# Antibody variants against a Chlamydia dihydroneopterin aldolase

The target, a probable dihydroneopterin aldolase from Chlamydia muridarum: MYRLDVTNFRVWVSIGVSEQERYHKQPILVSVSLVFREEPKVCSTDEISDGICYAALVSLIEQTAANHPCALLERLAKVLLEKLEESLAQFVCKIDLRVSKERPPIPNLLSPVSFSISKEVP

The starting antibody Fv: VH: EVQLVQSGAEVKKPGASVKVSCKASGYDFARNTVHWVRQAPGQGLEWIGGIILLRGKLFYRRKFQGRVTMTADTSTSTVYMELSSLRSEDTAVYYCARNANFILAFIYWGQGTLVTVSS VL: DVQVTQSPSSLSASVGDRVTITCRSSESIIEYDSYSDLSWYLHKPGKAPQLLIYESNVRASGVPDRFSGSGSGTDFTLTISSLQPEDFATYYCQQRSRFRQTFGQGTKVEIK

Antibody residues carry HC or LC, for heavy or light chain, and residues without a prefix are the target's. Numbering is sequential along each chain.

The site is mostly helical. At the start, HC F102 sits among I52, A56, L57, L60 and L88, while CDR-H1 and CDR-H2 reach the loops bearing E38 and Q90. The light chain covers a more polar face that includes Q63, N67, H68, E82, K83 and E86. All structures and effects on binding here are computed predictions, not measurements.

## The rim, from E82 to the Q90 loop

The first design combines HC I52L, LC S36I and LC F99Y, and it scores above the start. HC L52 now rests against Q90, and LC Y99 packs against E86 with a backbone hydrogen bond, where neither old residue has a steady contact. Neighboring LC R98 also gains a backbone bond to E86, and LC I36 keeps the one to H68. Fuller coverage of the rim may explain the gain, though no mutation is isolated. This design becomes the parent, the running best on which new designs are built.

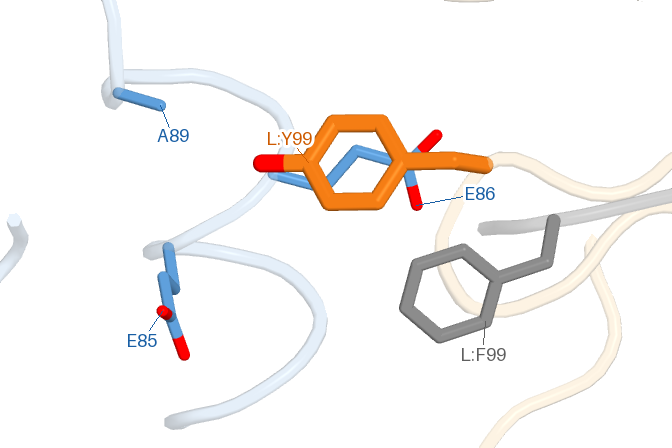
LC F99Y beside E85, E86 and A89, with the old side chain gray, the new one orange and target residues blue. These views use one predicted model apiece and draw its polar contacts as dashes; the description keeps to bonds found in a majority of the models.

With HC R55K, LC S34T and LC S56I, predicted binding is reduced. HC K55 loses the arginine's packing against R37 but still holds a positive charge near it. LC T34 trades the hydrogen bond to E82 for a backbone bond to R75, and LC R98 and LC Y99 let go of E86. Closer packing of LC I56 against N67 apparently cannot compensate.

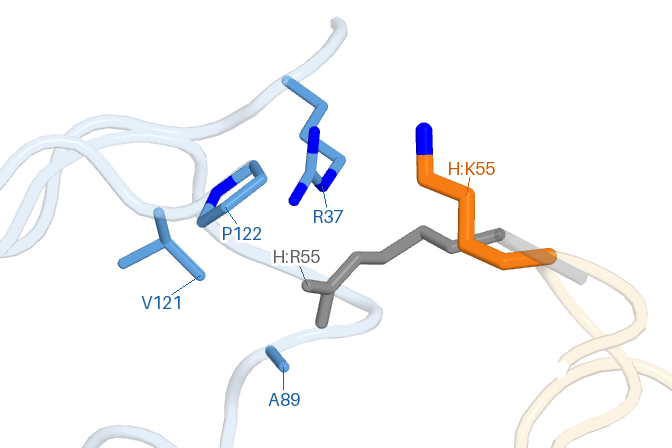
HC R55K with R37, A89, V121 and P122.

A design carrying HC N32F, HC L54V and LC S34G scores below the parent. Both heavy-chain positions lose their backbone bonds to Q90, as does HC R31, although HC V54 still lies against that residue. LC G34 bonds to R75 through its backbone but has no hydroxyl to offer E82. The cost could come from either end of the interface.

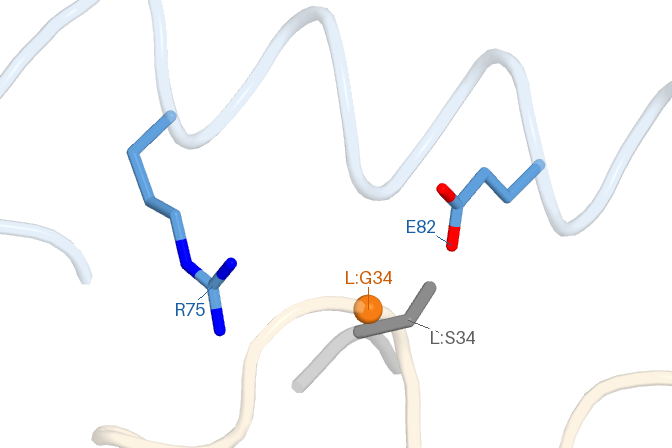
LC S34G near R75 and E82.

## The helical face around K83

Together, HC T33Y, HC L54N and LC E55S leave predicted binding about unchanged, so the parent stays. LC E55 forms a salt bridge with K83, packs against Q63 and makes a backbone bond to N67; the serine replaces all this with a hydrogen bond to Q63. Meanwhile HC Y33 and HC N54 bond to the backbones of E86 and Q90, respectively, which may offset the loss.

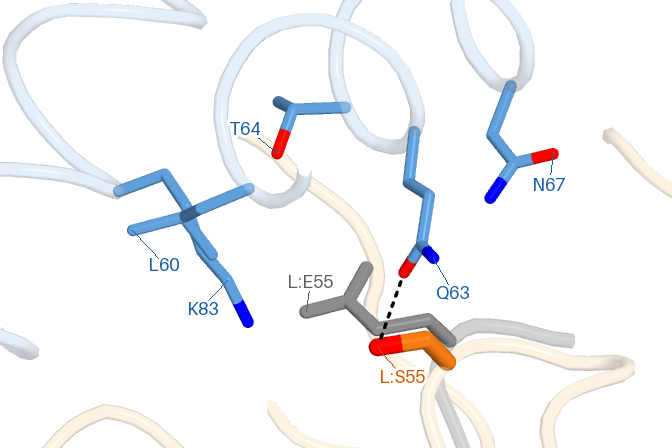
LC E55S among L60, Q63, T64, N67 and K83.

The combination of HC L54W, HC L104W and LC N57S is computed to be unfavorable. HC L104 lies along K83, E86 and S87, whereas the tryptophan leaves K83 and adds a hydrogen bond to S87. HC W54 spreads onto A89 but drops its backbone bond to Q90, and LC S57 stays as marginal as the asparagine. The bulky rings may shift the antibody, since HC F29 gains contacts while LC I36 loses its bond to H68.

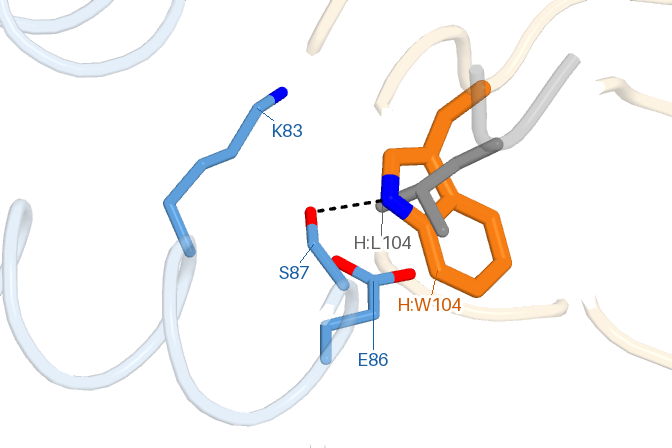
HC L104W alongside K83, E86 and S87.

HC R55V, HC L104N and LC Y35M are jointly predicted to impair binding severely. The model cannot place this antibody reliably, so only the parent's contacts can guide us. There, LC Y35 nestles against H68, E82 and K83 and hydrogen-bonds to E86, HC L104 covers the same helix, and HC R55 leans on R37. Methionine lacks the ring and hydroxyl, and asparagine is a polar substitute for leucine, so the hold on this helix plausibly suffers from both sides.

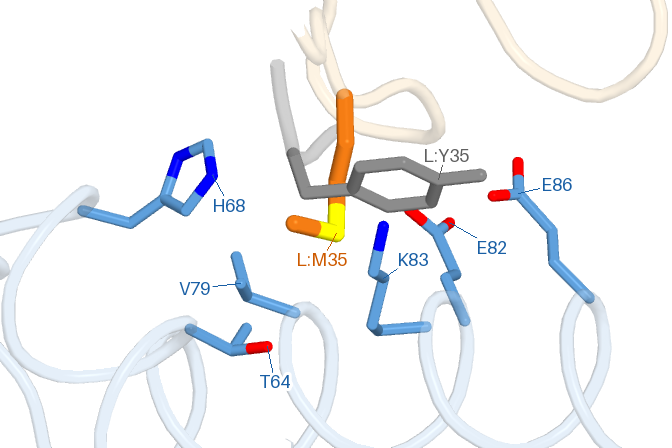
LC Y35M with H68, V79, E82, K83 and E86.

The design with LC E55S, LC R98A and LC Y99H scores far below the parent and has no dependable docked structure. At stake are the K83 salt bridge and the CDR-L3 backbone bonds and packing at E86. Because LC E55S is tolerated in its earlier setting, suspicion falls on the CDR-L3 mutations, or on disturbing both regions at once.

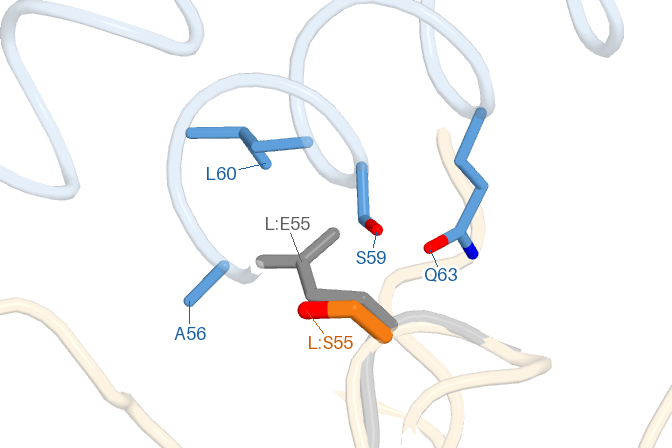
LC E55S near A56, S59, L60 and Q63, with the old binder laid onto the new pose.

## The hydrophobic pocket and its surroundings

Predicted binding is essentially unchanged by HC N32F, HC F102L and LC V58T, and they are not carried forward. HC L102 keeps A56, L57 and L88 and adds S87, but no longer reaches I52 or L60. HC F32 retains the backbone bond to Q90, and LC T58 swaps packing against Q63 for a hydrogen bond. In this company, at least, the pocket accepts a sizable aliphatic side chain in place of the ring.

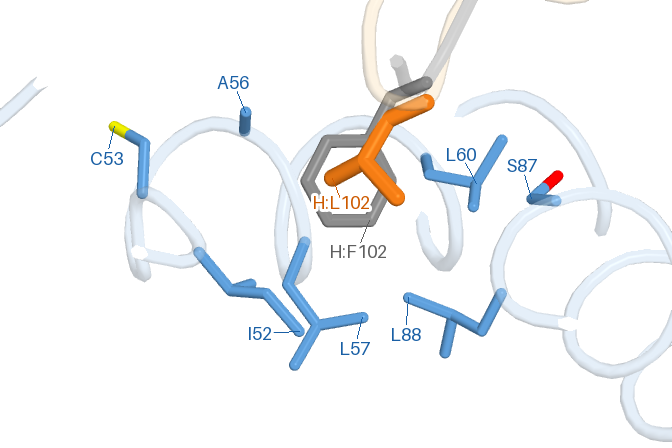
HC F102L among I52, A56, L57, L60, S87 and L88.

Given HC Y27K, LC D33E and LC Y99L, the antibody is less likely to bind, by the model. HC position 27 has no lasting target contact either way, and LC L99 preserves the tyrosine's contacts with E86. LC E33 is the likelier culprit, because it loses a backbone bond to R75 and brings its longer acidic side chain close to E82. Nearby, LC Y35 also comes away from E82.

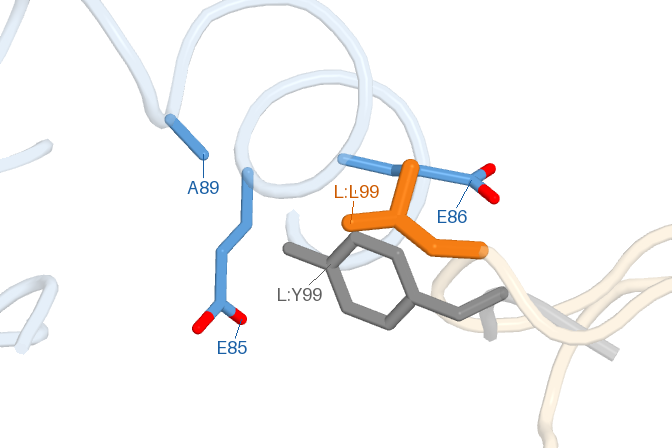
LC Y99L beside E85, E86 and A89.

On its own, HC N101V is predicted to improve binding, and this design becomes the parent. The asparagine only grazes S87 and F91, while the valine packs against F91. Here the credit belongs to a single mutation, probably because a small nonpolar side chain suits that aromatic surface better than an amide, which is costly to strip of water.

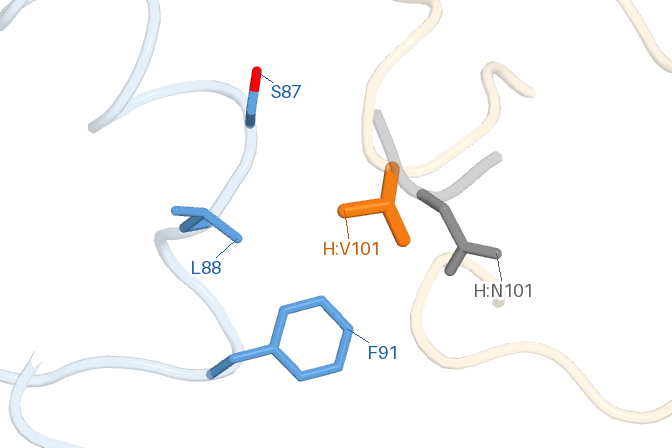
HC N101V with S87, L88 and F91.

## Across the site, from E38 and Q90 to N67

The set HC L54V, LC I30L and LC S56I is computed to be favorable and gives the new parent. Glancing contacts turn into packing, with LC L30 against P69 and LC I56 against N67, and LC I29 also settles onto N67. HC V54 covers Q90 as the leucine does. Added nonpolar contact around N67 and P69 is a reasonable explanation. HC L54V and LC S56I each appear earlier in a lower-scoring design, which shows why a group's result cannot be assigned to every member.

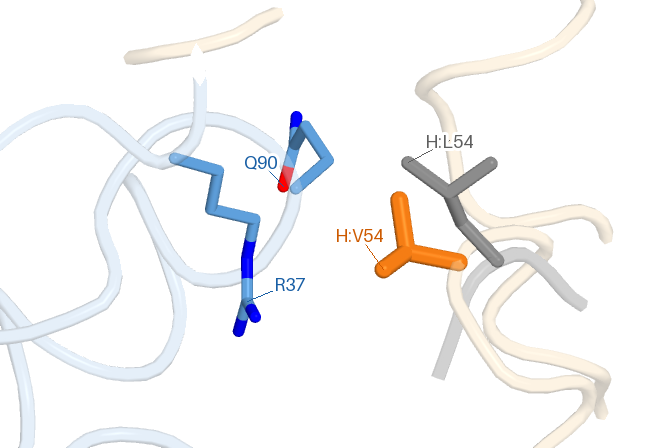
HC L54V near R37 and Q90.

HC N32Q alone scores about level with the parent and is not kept. The asparagine's hydrogen bond to Q90 gives way to backbone bonds from HC Q32 and HC T33, while LC D33 loses a salt bridge to K78. It seems that Q90 can be held in more than one way.

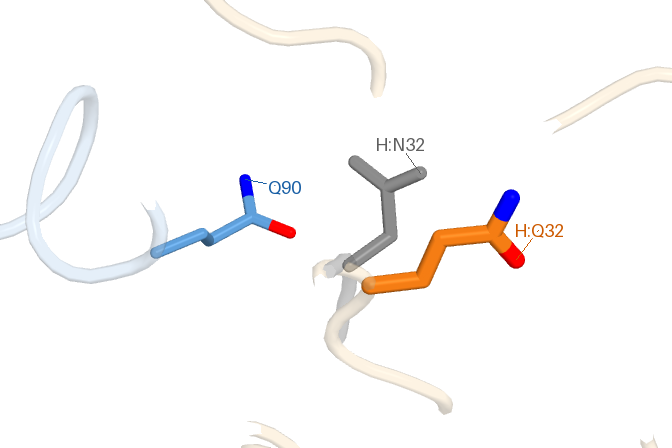
HC N32Q next to Q90.

Introducing HC R31H, LC S34R and LC D37Q reduces predicted binding. The salt bridges from HC R31 to E38 and from LC D37 to K83 both become ordinary hydrogen bonds, so weaker charge pairing is one likely cause. LC R34 also exchanges the E82 hydrogen bond for a backbone bond to R75, just as threonine and glycine do at that position.

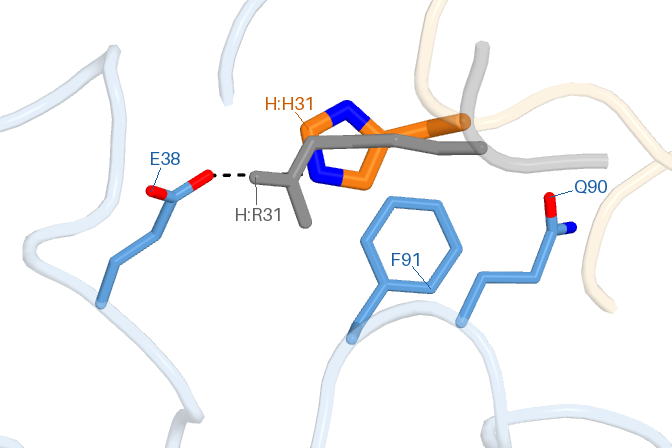
HC R31H with E38, Q90 and F91.

With HC F102V, LC I36E and LC E55A, the antibody is far less likely to bind, by the model. No trustworthy complex emerges, so any explanation rests on the parent. Valine may be too short for the pocket that phenylalanine or leucine occupies, and LC A55 cannot form the salt bridge to K83 or a side-chain bond to N67. LC E36 adds a charge where the backbone meets H68. These effects cannot be separated.

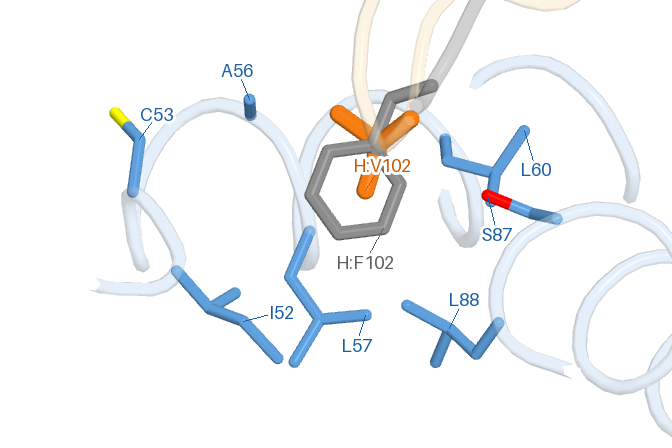
HC F102V among I52, A56, L57, L60 and L88.

## What the target wants

The best design carries HC I52L, HC L54V and HC N101V with LC I30L, LC S36I, LC S56I and LC F99Y. It scores far above the start, and its interface is predicted with confidence.

Its sequence: VH: EVQLVQSGAEVKKPGASVKVSCKASGYDFARNTVHWVRQAPGQGLEWIGGILLVRGKLFYRRKFQGRVTMTADTSTSTVYMELSSLRSEDTAVYYCARNAVFILAFIYWGQGTLVTVSS VL: DVQVTQSPSSLSASVGDRVTITCRSSESILEYDSYIDLSWYLHKPGKAPQLLIYEINVRASGVPDRFSGSGSGTDFTLTISSLQPEDFATYYCQQRSRYRQTFGQGTKVEIK

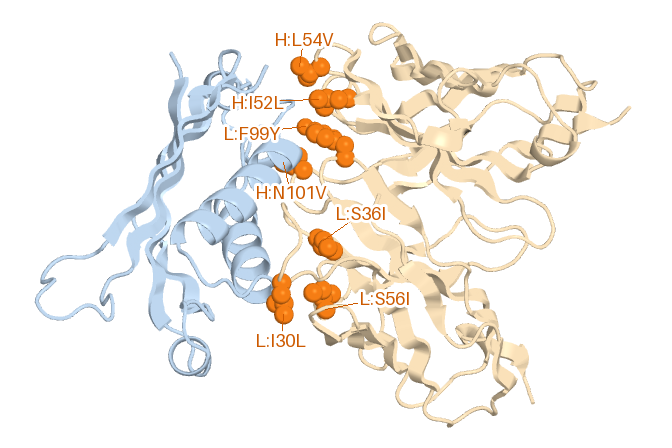
The whole final complex, with the target pale blue, the binder pale orange and side chains that differ from the start as orange spheres.

The predictions favor a nonpolar CDR-H3: phenylalanine at HC 102 in the pocket around L57 and L88, with leucine tolerated in one combination; valine at HC 101 against F91; and leucine at HC 104 along K83 and E86. Among the retained mutations, only HC N101V shows its benefit in isolation.

Around that core, they favor matched polar partners. HC R31 pairs with E38, LC D37 and LC E55 with K83, and LC R96 with E86, while the hydroxyl-bearing LC S34 and LC Y35 bond to E82 and E86. At the rim, the higher-scoring designs put aliphatic side chains against N67, P69 and the Q90 loop, and LC Y99 against E86. HC 32 is comparatively permissive.

The cautions all come from grouped mutations and are therefore less certain. The predictions argue against replacing LC S34 or LC Y35, shrinking HC 102 to valine, putting tryptophan or asparagine at HC 104, extending an acid toward E82, or disturbing several partners of K83 and E86 at once.